Researcher: A tryptophan flanked by tyrosine and phenylalanine marks this site on a CdiI immunity protein domain-containing protein from Geodermatophilaceae. The binder is a nanobody, numbered sequentially along its chain.

The target: MALSLIAEVEALLYRHDPVGINFGDNPDEYRPEAESIVARLPRARSVDDVLALVHEEFVYWFDEDIAGPADRYEDIARDVWAAWLARPSSAS

The starting nanobody: EVQLQASGGGLVQAGGSLRLSCAASRSILDSPSSGWYRQAPGKQRELVASIFRYGRTYYPDSVKGRFAISRDNAENTVYLQMNSLKPEDTAVYYCNTRDMTLRKFWGQGTQVTVSS

The two are predicted to dock like this:
């Protein structure tokens, strides 16, 4: 299930393409971010927590000059939070 | 601490090419990112290329398709290939790299001048 969630987050990051590296033929491009985000999701208590952690991961991977401000990630955070809440049989 | 040595700048005619080099004093294999920035007189520094761990790259629209960043991990060197140069590309070019704590280290600038 964690691998399925990672794949789901990877795909939504690719669809949103917040840093402009989706070239159409590279659907796994956001795998490192997806893995890091999913590892931190159990500690999130709200969509605002997800926004902060997603933005932090993008600053880590891409530098703030490319990652941009946190508000770029609001729709991503909403989709990630929804995916987390809909996951089968996992709490925390 | 990483020391960076940038070189390869010069005077070139519009439409020409230059290759900039940024040699690091130690391994940059584990760096999350390295990049090239430029600053023209009276303007803010702007990013022109980044290369990330695992080889992903980023370019702003102003240079996309004309500039290519690459990394040679064996030589601890980051390159910027600049093609189809325009007078608007005239600037001092700086390279940087980040360490694992996200601290940025900068090289001295190298001047690129594109004549019309």
């Amino acid at each position: 299930m964690a691998l399925s969630l990672i794949a789901e987050v990877e795909a939504l990051l690719y669809r949103h393409d917040p840093v402009g590296i989706n070239f159409g033929d590279n659907p796994d491009e956001y795998r490192p971010e997806a893995e890091s985000i999913v590892a931190r999701l159990p500690r999130a208590r709200s969509v605002d927590d997800v926004l902060a952690l997603v933005h932090e991961e993008f600053v880590y991977w891409f530098d703030e000059d490319i990652a941009g401000p946190a508000d770029r990630y609001e729709d991503i955070a909403r989709d990630v939070w929804a995916a987390w809440l809909a996951r089968p049989s996992s709490a925390s | 601490e990483v020391q960076l040595q940038a070189s390869g700048g010069g005077l070139v005619q519009a439409g020409g090419s230059l290759r900039l080099s940024c040699a690091a004093s130690r391994s940059i294999l584990d760096s999350p990112s390295s990049g090239w920035y430029r600053q023209a007189p009276g303007k803010q520094r702007e990013l022109v290329a980044s290369i990330f761990r695992y080889g992903r790259t980023y370019y702003p629209d102003s240079v996309k398709g004309r500039f290519a960043i690459s990394r040679d991990n064996a030589e601890n060197t980051v390159y910027l290939q600049m093609n189809s140069l325009k007078p608007e590309d005239t600037a001092v070019y700086y390279c940087n790299t980040r360490d694992m704590t996200l601290r940025k280290f900068w090289g001295q600038g190298t001047q690129v001048t594109v004549s019309s």

How do they meet?

Modeller: The target's helical Tyr60, Trp61 and Phe62 lie against the binder's CDR loops, with acidic residues on either side. All structures here are computed, and outcomes reflect predicted interface quality, with no affinity measured.

Researcher: What does Arg56Lys in CDR2 do?

Modeller: It is expected to hurt. The binder's Arg56 hydrogen-bonds to the target's Glu29 backbone, rests against Phe62 and forms a salt bridge with Glu33. Lysine keeps the charge but yields no reliable pose, so arginine's broad, branched tip probably matters.

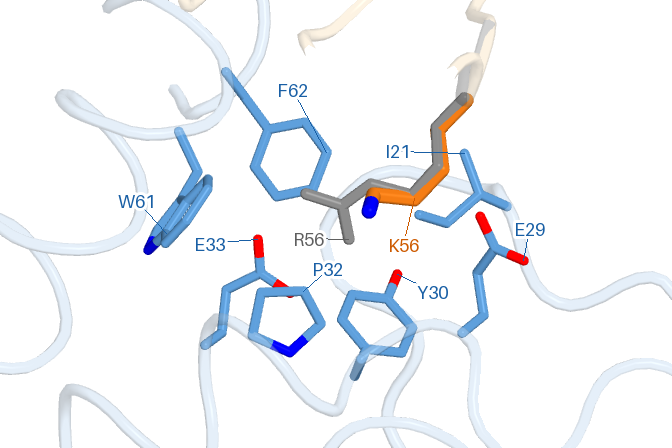
Arg56Lys on the earlier pose near target Glu29, Glu33 and Phe62, with the old side chain gray, the new orange and the target blue. Only one of the repeated predictions is pictured each time, with dashes for its possible hydrogen bonds; the text counts only contacts that most of the models share.

Researcher: And Pro32Leu+Phe52Val?

Modeller: Computed binding goes up, making this the working design. In CDR1, proline touches only the target's Tyr60, while leucine also reaches Trp61, plausibly a good nonpolar fit. In CDR2, valine keeps phenylalanine's contact with target Phe62 but loses Ile66. The binder's Arg98 shifts a backbone hydrogen bond from Val59 to Trp61, and its salt bridge to Asp63 goes, as does Lys104's to Asp65. Neither substitution can be credited alone.

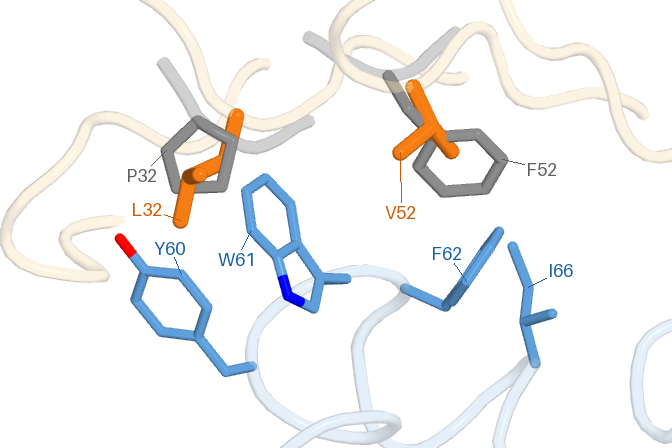
Pro32Leu+Phe52Val with target Tyr60, Trp61, Phe62 and Ile66.

Researcher: What about Leu32Ile+Ser34Asn, both in CDR1?

Modeller: Computed binding is about level, so the working design stays. Isoleucine meets the target's Tyr60 and Trp61 as leucine does, and neither residue at 34 keeps in contact with the target.

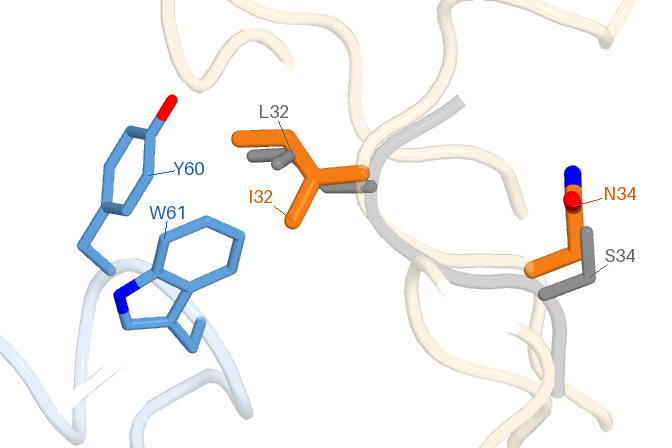
Leu32Ile+Ser34Asn with target Tyr60 and Trp61.

Researcher: How does Val52Asn+Met100Phe fare?

Modeller: It underperforms in silico. Asparagine gives up valine's contact with target Phe62 and only grazes Trp61, while CDR3 position 100 merely brushes Tyr60 either way. The binder's Leu32 and Arg53 lose Trp61, and its Tyr54 loses the target's Pro32. Arg56 and Arg98 gain polar contacts, which apparently cannot replace that packing.

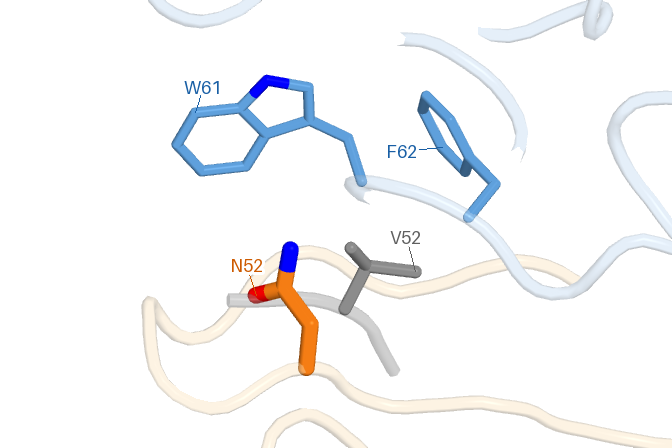
Val52Asn with target Trp61 and Phe62.

Researcher: Suppose CDR2 takes Tyr54Ile+Arg56Leu?

Modeller: That is inferior by the score. The binder's Tyr54 lies against target Pro32 and Trp61, and Arg56 engages Glu29 and Glu33. Neither replacement holds a contact, and the nanobody docks differently. Losing both the ring and the charge may unseat this loop.

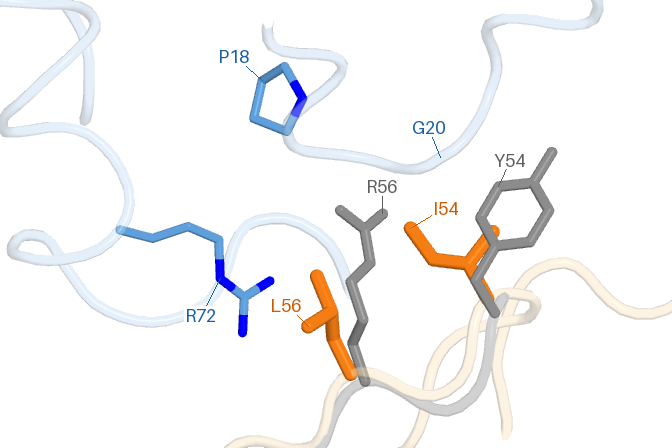
Tyr54Ile+Arg56Leu near target Pro18, Gly20 and Arg72, with the old binder laid onto the new pose.

Researcher: What happens with Leu32Asn?

Modeller: Computed binding drops sharply. Leucine covers the target's Tyr60 and Trp61, whereas the asparagine variant cannot be placed with confidence. The side chains are similar in size, so polarity against those rings is the likely problem.

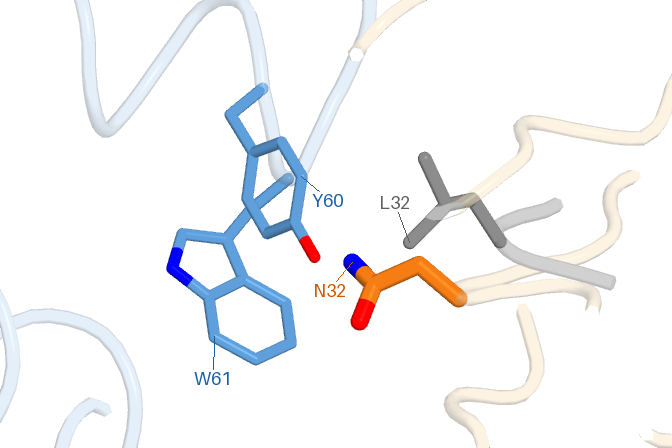
Leu32Asn with target Tyr60 and Trp61.

Researcher: And Val52Asn+Tyr54Arg?

Modeller: The pair is expected to hurt. It removes the valine on target Phe62 and the tyrosine on target Pro32 and Trp61, leaving the docking uncertain. Amide and charged groups probably suit these nonpolar surfaces poorly, though their effects cannot be separated.

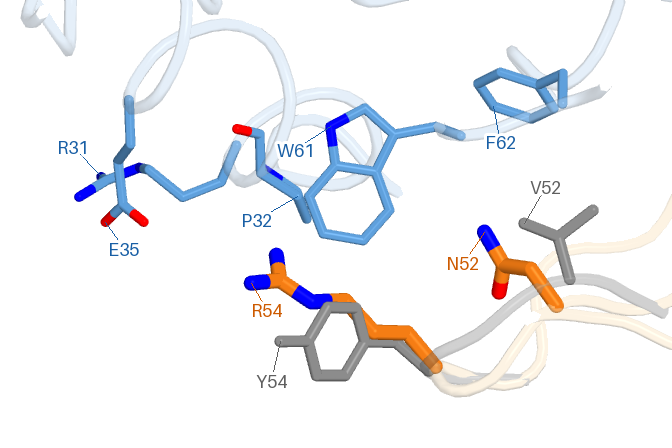
Val52Asn+Tyr54Arg on the earlier pose, near target Pro32, Trp61 and Phe62.

Researcher: What does Leu102Phe do in CDR3?

Modeller: It underperforms badly in silico. Leucine leans on the target's Tyr60, and with phenylalanine no dependable arrangement emerges. The larger, stiffer side chain may crowd that spot.

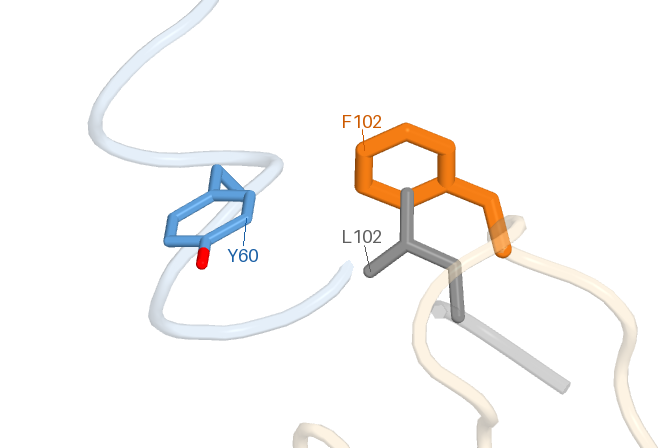
Leu102Phe with target Tyr60.

Researcher: How about Arg98His, in the same loop?

Modeller: This is far inferior by the score. Arginine hydrogen-bonds to the backbone of target Tyr60 and Trp61 and lies along Asp63. Histidine, shorter and mostly neutral, probably cannot reach or donate in the same way, and the pose becomes unreliable.

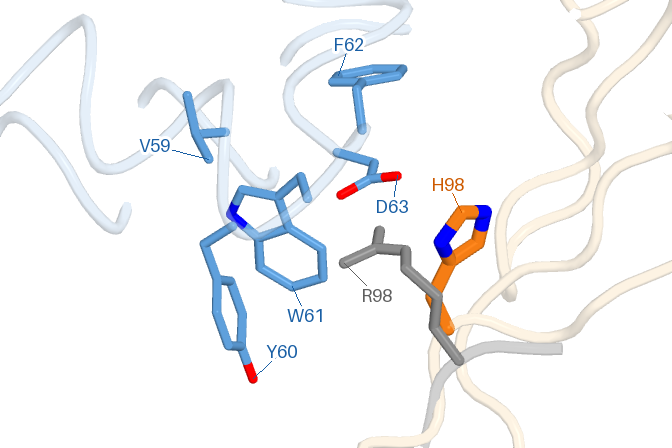
Arg98His on the earlier pose, near target Tyr60, Trp61 and Asp63.

Researcher: And Lys104Arg, also in CDR3?

Modeller: Computed binding falls steeply. Lysine forms salt bridges with the target's Asp63 and Glu64, yet the equally charged arginine leaves the complex unresolved. The contacts do not explain why.

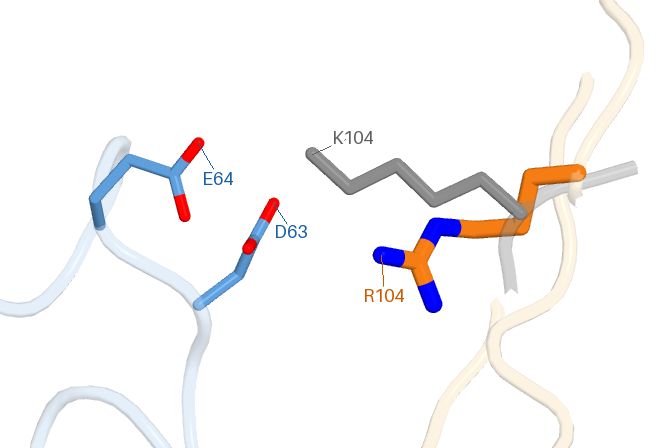
Lys104Arg on the earlier pose, beside target Asp63 and Glu64.

Researcher: What comes of Leu32Lys+Ser50Val?

Modeller: It is expected to hurt greatly, and no trustworthy pose appears. Lysine puts a charge where leucine meets target Tyr60 and Trp61, while the CDR2 serine only skims Ile66. Given the asparagine result at 32, lysine is the likelier cause, but valine may contribute.

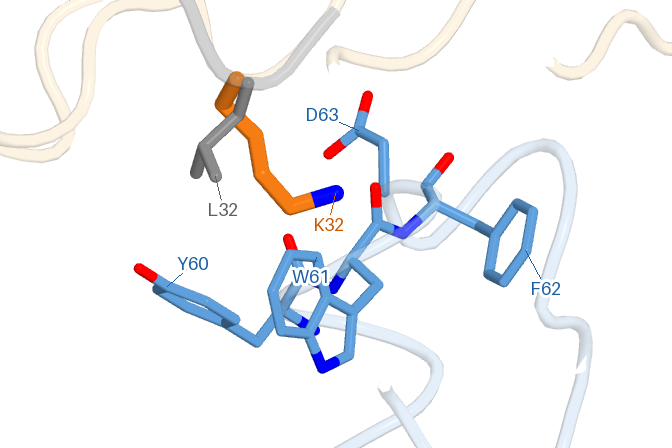
Leu32Lys on the earlier pose, near target Tyr60 and Trp61.

Researcher: And Leu32Met+Arg98Glu?

Modeller: The variant is much inferior by the score, with its placement uncertain. Glutamate cannot donate arginine's hydrogen bonds to the target's backbone and would probably repel Asp63. Methionine remains nonpolar, but this pairing cannot show whether it suits Tyr60 and Trp61.

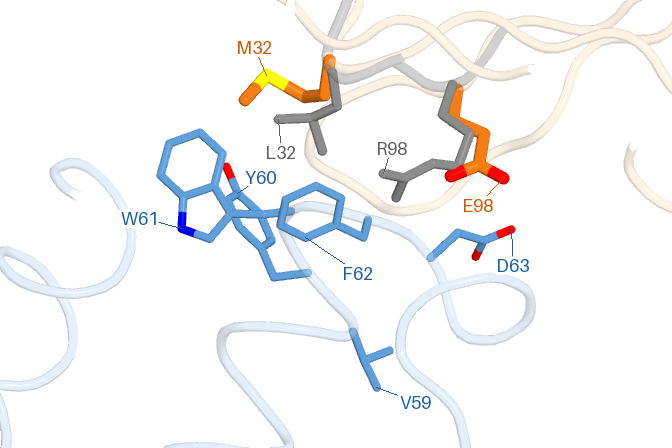
Leu32Met+Arg98Glu on the earlier pose, near target Tyr60, Trp61 and Asp63.

Researcher: What about Leu102Gly?

Modeller: It outperforms in silico and becomes the working design. Leucine's contact with target Tyr60 disappears, but the binder's Met100 backbone now hydrogen-bonds to Tyr60, and Arg98 regains its salt bridge with Asp63. Extra room or flexibility may let CDR3 settle, which fits the poor result with phenylalanine.

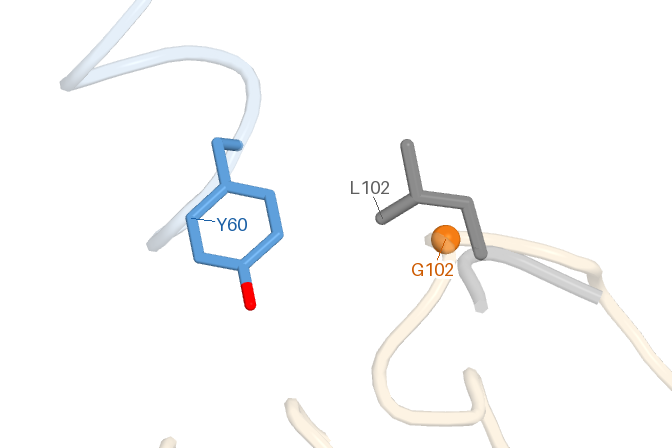
Leu102Gly with target Tyr60.

Researcher: How does Val52Ile+Tyr58Trp in CDR2 compare?

Modeller: It is expected to help, and both substitutions join the working design. Isoleucine stays on the target's Phe62. Tyrosine touches target Val19 and Ile66; tryptophan keeps Ile66 and hydrogen-bonds to the Val19 backbone, presumably through its ring NH. Either change could account for the gain.

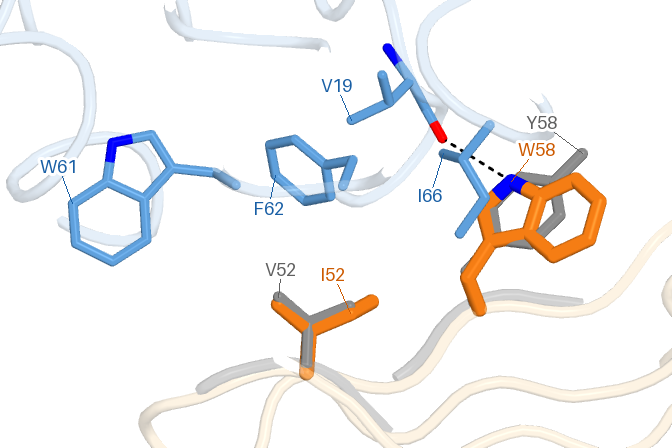
Val52Ile+Tyr58Trp with target Val19, Phe62 and Ile66.

Researcher: What does Leu32Pro+Arg98Phe do?

Modeller: Computed binding goes down a long way, and no convincing pose remains. Phenylalanine can supply neither arginine's backbone hydrogen bonds nor its salt bridge with target Asp63. Proline replaces the leucine on Tyr60 and Trp61, but the starting design docks with proline there, so losing arginine is the stronger suspect.

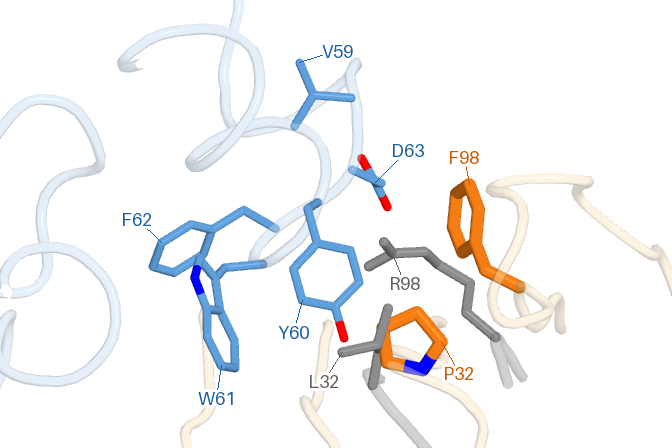
Leu32Pro+Arg98Phe on the earlier pose, near target Tyr60, Trp61 and Asp63.

Researcher: And Ser50Asn?

Modeller: It underperforms in silico and is not kept. Serine hardly reaches the target's Ile66, whereas asparagine sits against it. Pressing a polar amide onto a hydrocarbon side chain may cost more than the contact returns.

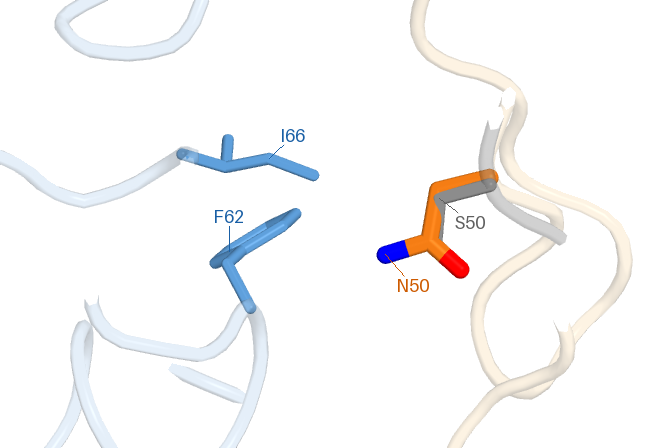
Ser50Asn with target Phe62 and Ile66.

Researcher: Which design is best overall?

Modeller: The one carrying Pro32Leu+Phe52Ile+Tyr58Trp+Leu102Gly. It is far superior to the start by the score, though its predicted interface has only moderate confidence.

Its sequence: EVQLQASGGGLVQAGGSLRLSCAASRSILDSLSSGWYRQAPGKQRELVASIIRYGRTWYPDSVKGRFAISRDNAENTVYLQMNSLKPEDTAVYYCNTRDMTGRKFWGQGTQVTVSS

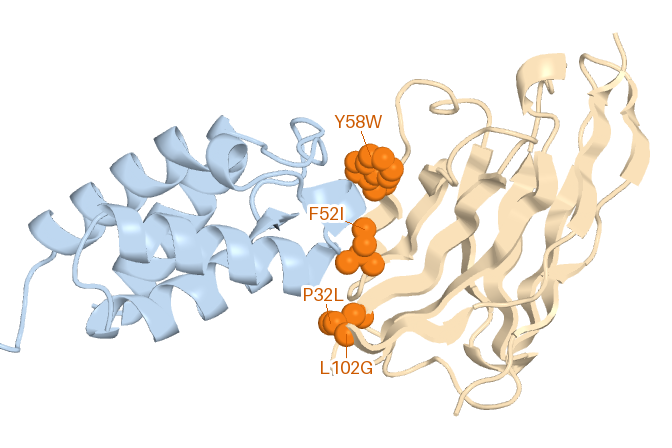
The final complex, with the target pale blue, the binder pale orange and side chains that differ from the start as orange spheres.

Researcher: What does this target want from a binder?

Modeller: The predictions favor nonpolar cover for its aromatic patch: leucine, or perhaps isoleucine, at binder position 32 against Tyr60 and Trp61, and a branched aliphatic residue at 52 against Phe62. The best design also has Tyr54 on the target's Pro32 and Trp61, and Trp58 spanning the Val19 backbone and Ile66. Its framework Leu47 and Tyr37 meet Ile66 and Asp65, though neither is varied here.

Around that patch, the predictions favor particular basic side chains: Arg56 for the target's Glu29 and Glu33, Arg98 for Asp63 and the Tyr60 and Trp61 backbone, and Lys104 for Asp63 and Glu64. Glycine is preferred at binder position 102.

They argue against polar residues at binder position 32 and probably 52, asparagine at 50, bulk at 102, replacing Arg98, and treating lysine and arginine as interchangeable at 56 or 104.